Engineer: The target is a nucleoplasmin-like domain-containing protein from flowering plants, possibly just one domain of it.

Target sequence: MEFWGIEVKPGETVKCEPGDDKYLHLSQASLGESKKDKGNESVPVYLKFDDKQLVIGTLSADKCPQITYDLVFEKEFELSHSWKKGSVFFVGYKTEIPDEGYPF

Starting minibinder: MSRRELEELLRRVQRILRQVRAARAHLRQIMERFIERQERERRRGRGMSPETTEFIARIRQKLENKISRRIRRLERAIRRVRRMLRRLQ

Structure prediction before any mutation:
Amino acid sequence: MEFWGIEVKPGETVKCEPGDDKYLHLSQASLGESKKDKGNESVPVYLKFDDKQLVIGTLSADKCPQITYDLVFEKEFELSHSWKKGSVFFVGYKTEIPDEGYPF
Amino acid sequence: MSRRELEELLRRVQRILRQVRAARAHLRQIMERFIERQERERRRGRGMSPETTEFIARIRQKLENKISRRIRRLERAIRRVRRMLRRLQ
């Protein structure tokens, strides 16, 4: 089991790759520090997988500064958000699924 | 393959099978937590849409199915190696 984490900056879309013979558990998204007052704006968090874009939660500094997830991926996916004042941080872990390399 | 080589292969495949079964069990626990969390968030007036929840659940189900197929292949490999060992006795 291997820690995984990324920062997604304003306007950025980050491609996340679990890796061969692994799956990635996305465990939490949280608002980072703001250059100014964070305010009360709603921050949709977007997931793109298999060419489909979904809203997987809405963050806000005053009501919901973090969201706990139990999302699992075996192949690449993309994360983005609509916050202009700072980054959203995503954390989780990767788990190996052992290779079945044997002669039969 | 020699008897020694087959015995080493058997131990390795058995070790891999235990690890893959553990990964499947872990995914099943994640599925249970996901369902419980979505039900809890719905009662609080928040959470993912039903369509999004179903899409996410389908992603996990596809992975679990892939792992289950790998388990069946490993089980067949173990049976094959055991037959080969019996032929050497």
């Amino acid at each position: 089991m291997e820690f995984w984490g990324i920062e997604v900056k304003p306007g950025e879309t980050v491609k996340c790759e679990p890796g061969d013979d692994k799956y990635l558990h996305l465990s939490q998204a949280s608002l980072g520090e703001s250059k100014k007052d964070k305010g009360n704006e709603s921050v949709p968090v977007y997931l793109k997988f298999d060419d489909k874009q979904l809203v997987i939660g809405t963050l806000s500094a005053d009501k919901c500064p973090q969201i706990t997830y139990d999302l699992v991926f075996e192949k690449e996916f993309e994360l983005s958000h609509s916050w202009k004042k700072g980054s959203v941080f995503f954390v989780g872990y990767k788990t190996e699924i052992p290779d079945e390399g044997y002669p039969f | 393959m020699s008897r020694r080589e087959l015995e080493e292969l058997l131990r390795r495949v058995q070790r891999i099978l235990r690890q893959v079964r553990a990964a499947r069990a872990h995914l099943r626990q994640i599925m249970e937590r996901f369902i419980e969390r979505q039900e809890r968030e719905r009662r609080r007036g928040r959470g993912m849409s039903p369509e999004t929840t179903e899409f996410i659940a389908r992603i996990r189900q596809k992975l679990e199915n892939k792992i289950s197929r790998r388990i069946r292949r490993l089980e067949r490999a173990i049976r094959r190696v055991r037959r080969m060992l019996r032929r050497l006795q």

What is the site like?

Analyst: The binder's two helices and connecting loop cover target strands bearing Tyr23, Leu71 and Val72, plus an acidic tail running from Ile97 to Phe104. All structures and binding effects here are computed, not measured.

Engineer: Does mutating binder isoleucine 35 to alanine gain or lose affinity?

Analyst: Neither; predicted affinity is conserved. Neither side chain makes steady contact with the target from this spot on the first helix. The starting design remains the running best.

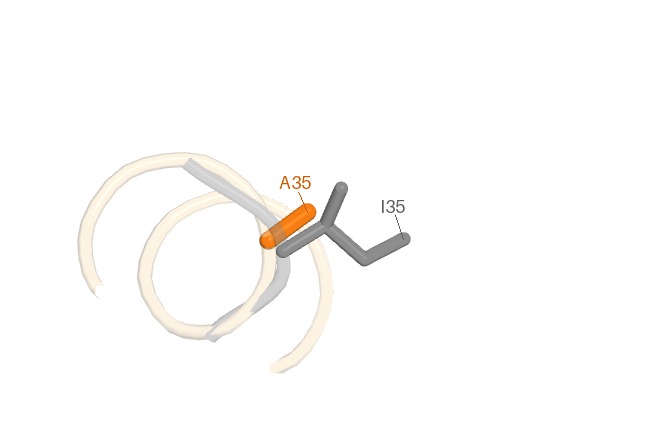
Isoleucine 35 to alanine, with the old side chain gray and the new orange; target residues, blue in close-ups, are too distant to appear. Dashes in these pictures mark polar contacts in a single prediction; only those that persist from model to model count as bonds in the text.

Engineer: Do methionine 48 to arginine and leucine 74 to lysine together improve or worsen binding?

Analyst: The pair looks neutral in the prediction and isn't kept. In the binder's loop, arginine only grazes target Ile56 and Tyr69, where methionine nestled. Lys74 trades contact with target Glu100 for a salt bridge to Asp99. Loss and gain may cancel.

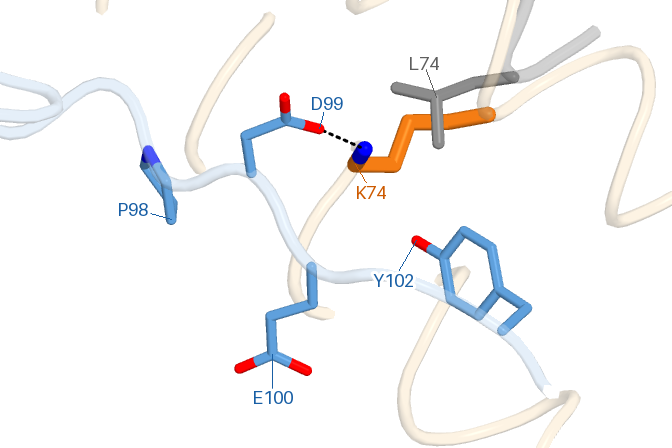
Leucine 74 to lysine, with target Pro98, Asp99, Glu100 and Tyr102.

Engineer: Suppose someone swaps in alanine 23 to tyrosine and phenylalanine 55 to glutamate. An upgrade?

Analyst: More of a wash, as modelled, so neither stays. The new tyrosine reaches target Tyr23, Thr95 and Ile97 and hydrogen-bonds to His25, whereas alanine made little contact. Glu55 gives up target Phe49 but forms a salt bridge with Lys52.

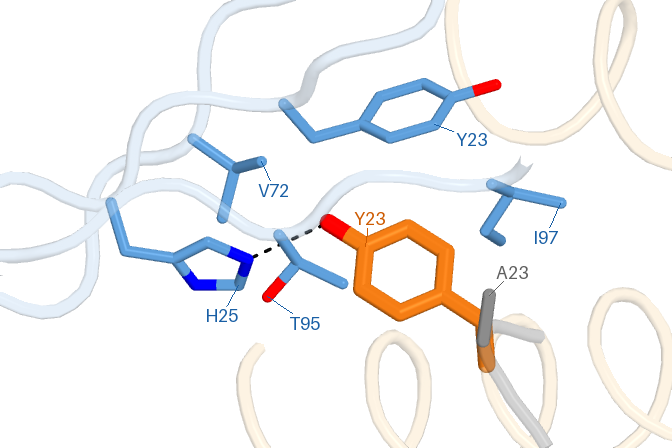
Alanine 23 to tyrosine, with target Tyr23, His25, Val72, Thr95 and Ile97.

Engineer: Is arginine 60 to methionine deleterious?

Analyst: No, it is predicted to be advantageous, and it joins the running best. Arginine, on the second helix, hydrogen-bonded to the backbone of target Asp70. Methionine instead rests against Leu71 and Val72, suggesting that a nonpolar chain suits this greasy patch.

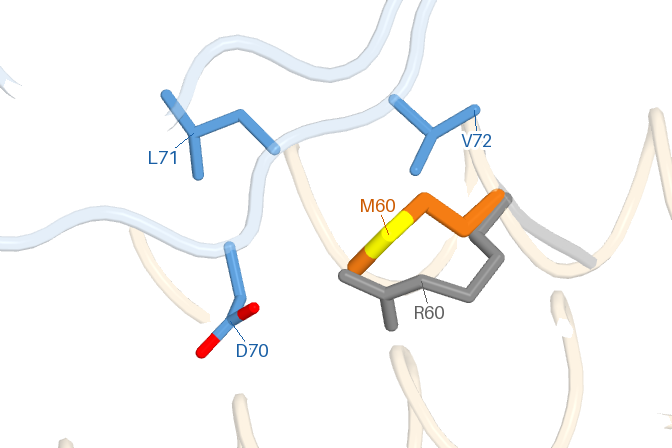
Arginine 60 to methionine, with target Asp70, Leu71 and Val72.

Engineer: If I drop arginine 80 to isoleucine from the panel, do I miss a better binder?

Analyst: No, it is expected to bind about as well as the running best. Both side chains lie against target Phe104, so the charge seems dispensable.

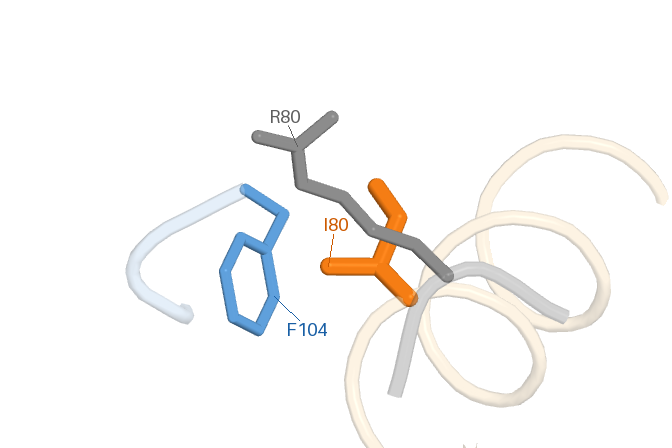
Arginine 80 to isoleucine, with target Phe104.

Engineer: Does threonine 52 to tyrosine gain or lose affinity?

Analyst: Neither; computed affinity holds, and threonine stays. The larger ring touches target Leu54, just as threonine does, without finding another partner.

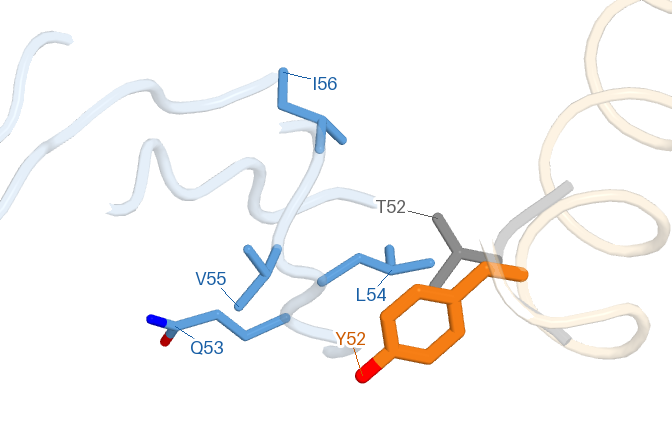
Threonine 52 to tyrosine, with target Gln53, Leu54, Val55 and Ile56.

Engineer: Does arginine 80 to leucine improve or worsen binding?

Analyst: Neither, by prediction, and the running best stands. Like isoleucine, leucine simply preserves the contact with target Phe104.

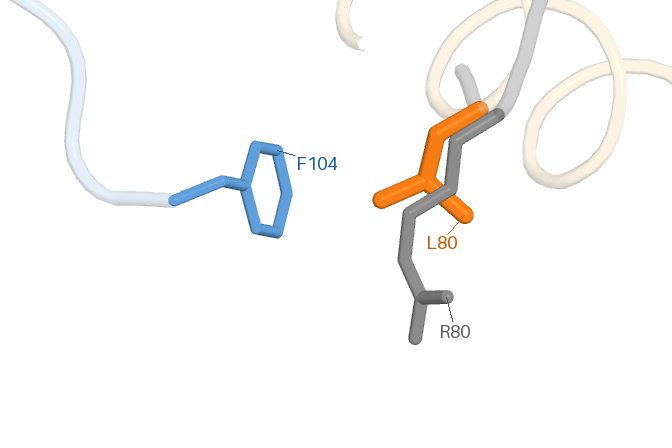
Arginine 80 to leucine, with target Phe104.

Engineer: Would isoleucine 16 to threonine with glutamate 64 to aspartate be an upgrade?

Analyst: Yes, a predicted upgrade, and both join Met60 in the running best. Ile16 touched target Glu100, while Thr16 meets Pro98, Asp99 and Glu100. A small polar residue may suit that acidic stretch. Position 64 has no steady target contact either way, but this step cannot separate the two mutations.

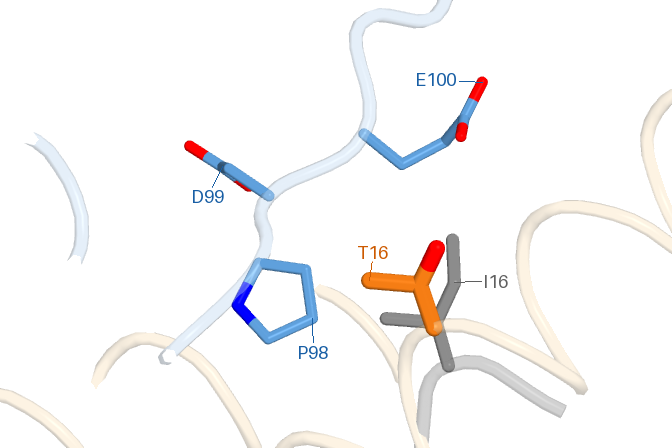
Isoleucine 16 to threonine, with target Pro98, Asp99 and Glu100.

Engineer: Is isoleucine 30 to alanine with methionine 48 to glutamate deleterious?

Analyst: Yes, predicted binding falls sharply, so both are discarded. Ile30 fitted against target His25, Asp70 and Val72, which alanine hardly reaches. Glu48 loses methionine's hold on target Ile56, Tyr69 and Leu71. Lost nonpolar packing is the likely cause, though either mutation could dominate.

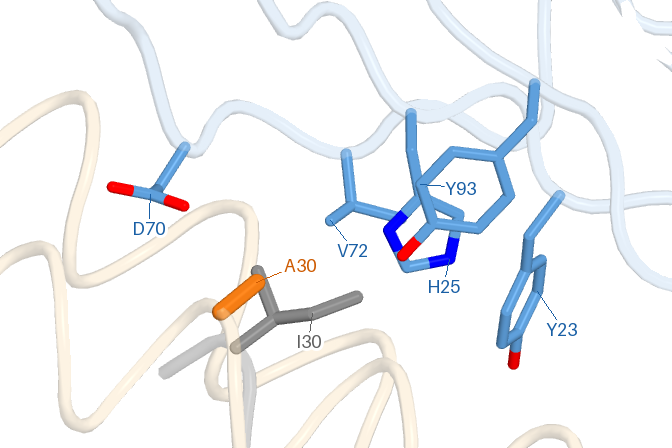
Isoleucine 30 to alanine, with target Tyr23, His25, Asp70, Val72 and Tyr93.

Engineer: I'm tempted to drop arginine 70 to lysine with valine 81 to threonine. Would I miss a better binder?

Analyst: No, modelled binding is about the same. Lysine keeps a hydrogen bond to the backbone of target Pro98, but loses the one to Ile97 and the salt bridges to Asp21 and Asp99. Thr81 lets go of target Phe104. The contacts don't explain why this costs so little.

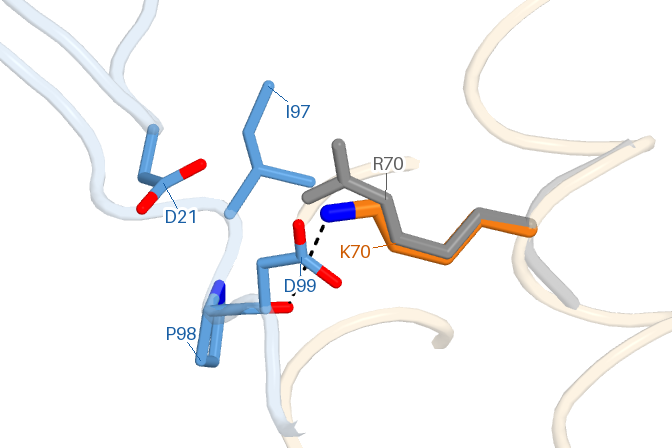
Arginine 70 to lysine, with target Asp21, Ile97, Pro98 and Asp99.

Engineer: Does leucine 27 to phenylalanine gain or lose affinity against the running best?

Analyst: It loses predicted affinity, so leucine stays. Leucine sits against target Tyr23 and Val72, with a backbone hydrogen bond to Tyr23. Phenylalanine retains only Val72, and binder His26 and Ile67 also lose their packing against Tyr23. The ring is probably too bulky here.

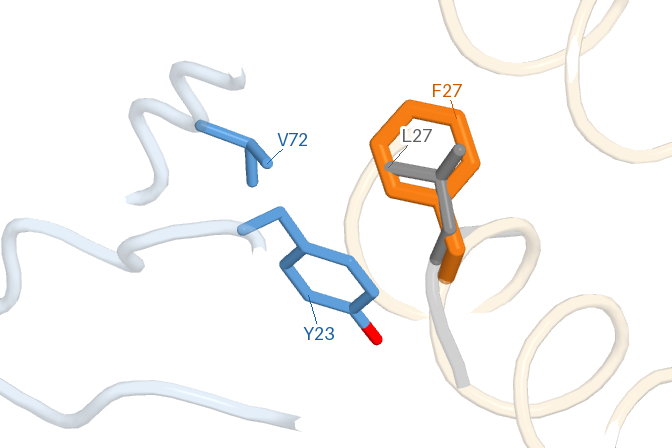
Leucine 27 to phenylalanine, with target Tyr23 and Val72.

Engineer: Do glutamine 19 to leucine and phenylalanine 34 to valine improve or worsen binding?

Analyst: They worsen it in the prediction and are set aside. Position 19 touches target Pro98 either way. Phe34 spanned target Asp70 and Leu71, but valine reaches only Asp70. That lost hydrophobic contact is a plausible cause, though it isn't isolated.

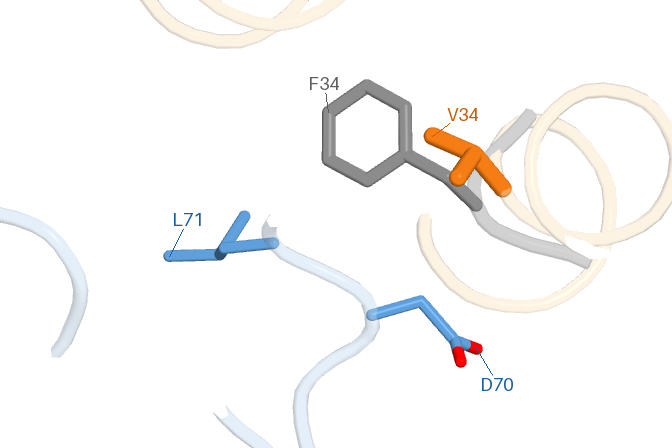
Phenylalanine 34 to valine, with target Asp70 and Leu71.

Engineer: Suppose someone swaps in arginine 80 to tryptophan. An upgrade?

Analyst: No, a computed wash, and it isn't adopted. Tryptophan takes over arginine's contact with target Phe104, while binder Val81 and Met84 lose theirs.

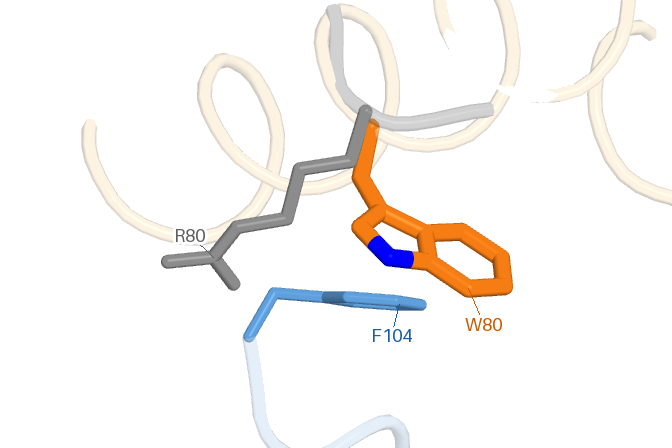
Arginine 80 to tryptophan, with target Phe104.

Engineer: Is arginine 80 to glutamine deleterious?

Analyst: No, it is predicted to be neutral, and arginine remains. Glutamine also touches target Phe104, which seems to accept polar and nonpolar partners alike.

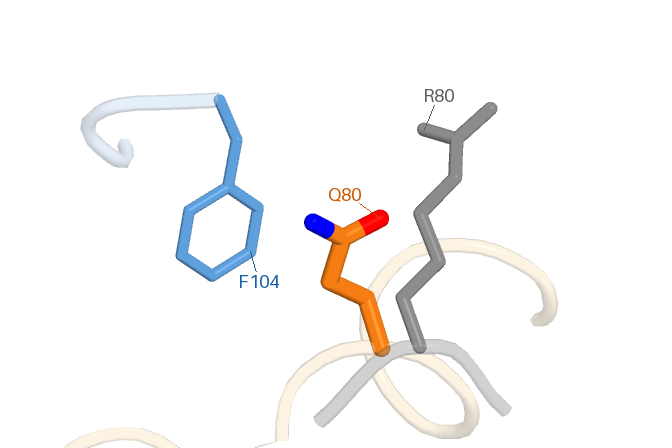
Arginine 80 to glutamine, with target Phe104.

Engineer: Would dropping leucine 9 to phenylalanine with arginine 70 to tryptophan mean missing a better binder?

Analyst: No, drop it; predicted binding declines. Phe9 keeps target Tyr102 and adds Phe104. Trp70 lies along target Ile97 through Glu100, without arginine's salt bridges or hydrogen bonds. Since the lysine variant also lacks those bridges and holds up, bulk, lost positive charge or Phe9 itself may be responsible.

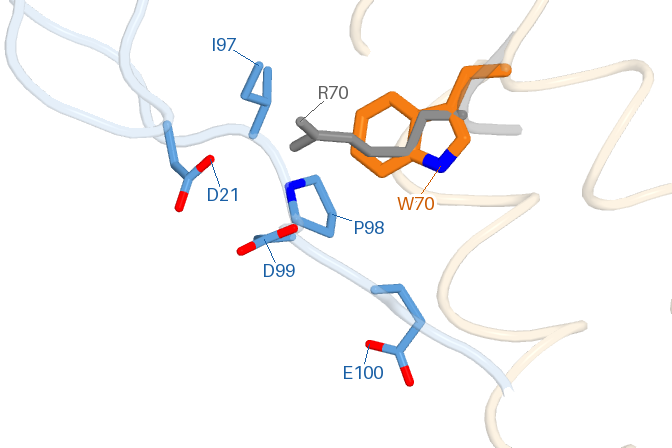
Arginine 70 to tryptophan, with target Asp21, Ile97, Pro98, Asp99 and Glu100.

Engineer: Does isoleucine 56 to tyrosine with arginine 80 to threonine gain or lose affinity?

Analyst: The pair loses modelled affinity and isn't kept. Binder Ile56 touched target Leu71; tyrosine adds target Leu47, Leu54, Ile56 and Phe73. However, binder Met48 loses target Ile56 and Tyr69, and binder Thr52 loses Leu54. Thr80 still meets target Phe104, and that position has been tolerant, so crowding by tyrosine is the likelier explanation.

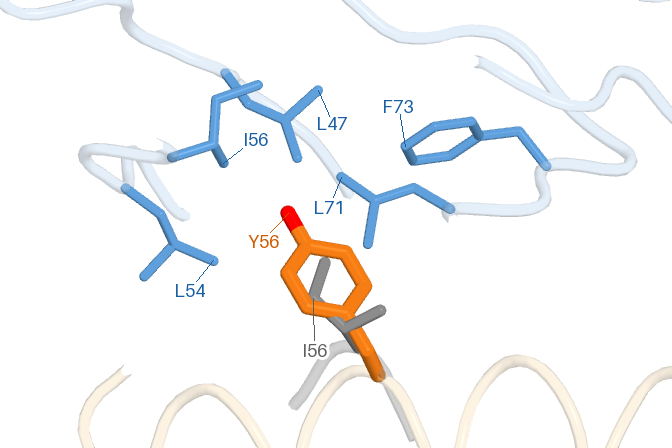
Binder isoleucine 56 to tyrosine, with target Leu47, Leu54, Ile56, Leu71 and Phe73.

Engineer: Which design comes out best overall?

Analyst: The one carrying arginine 60 to methionine, isoleucine 16 to threonine and glutamate 64 to aspartate. It is predicted to bind better than the start, with a confidently modelled interface.

Final sequence: MSRRELEELLRRVQRTLRQVRAARAHLRQIMERFIERQERERRRGRGMSPETTEFIARIMQKLDNKISRRIRRLERAIRRVRRMLRRLQ

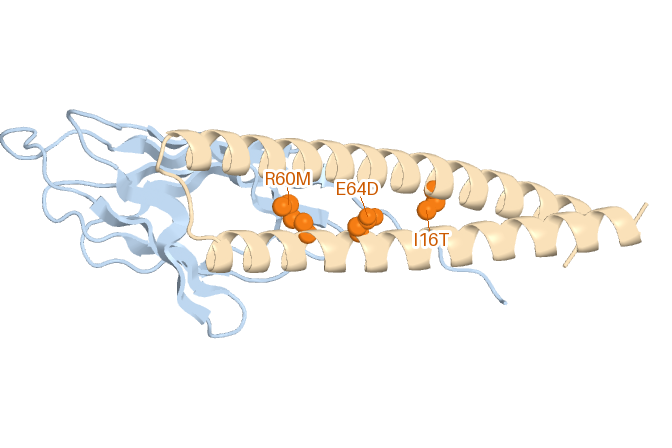
The final complex, target pale blue and binder pale orange, with side chains that differ from the start as orange spheres.

Engineer: So what does this target want from a binder?

Analyst: The predictions favor well-fitted nonpolar side chains over the strands: binder Leu27, Ile30, Phe34, Met48, Ile56 and Met60, covering target Tyr23, His25, Tyr69, Leu71 and Val72. Along the acidic tail, they favor a positive residue at binder position 70 and threonine at 16, the latter seen only alongside Asp64. Binder positions 35, 52 and 80 tolerate the substitutions tried.

They disfavor phenylalanine at 27 and, judging from paired mutations, large rings at 56 or 70, shrinking 30 or 34, and glutamate at 48. Extra contacts appear to offer little when they displace neighbouring ones.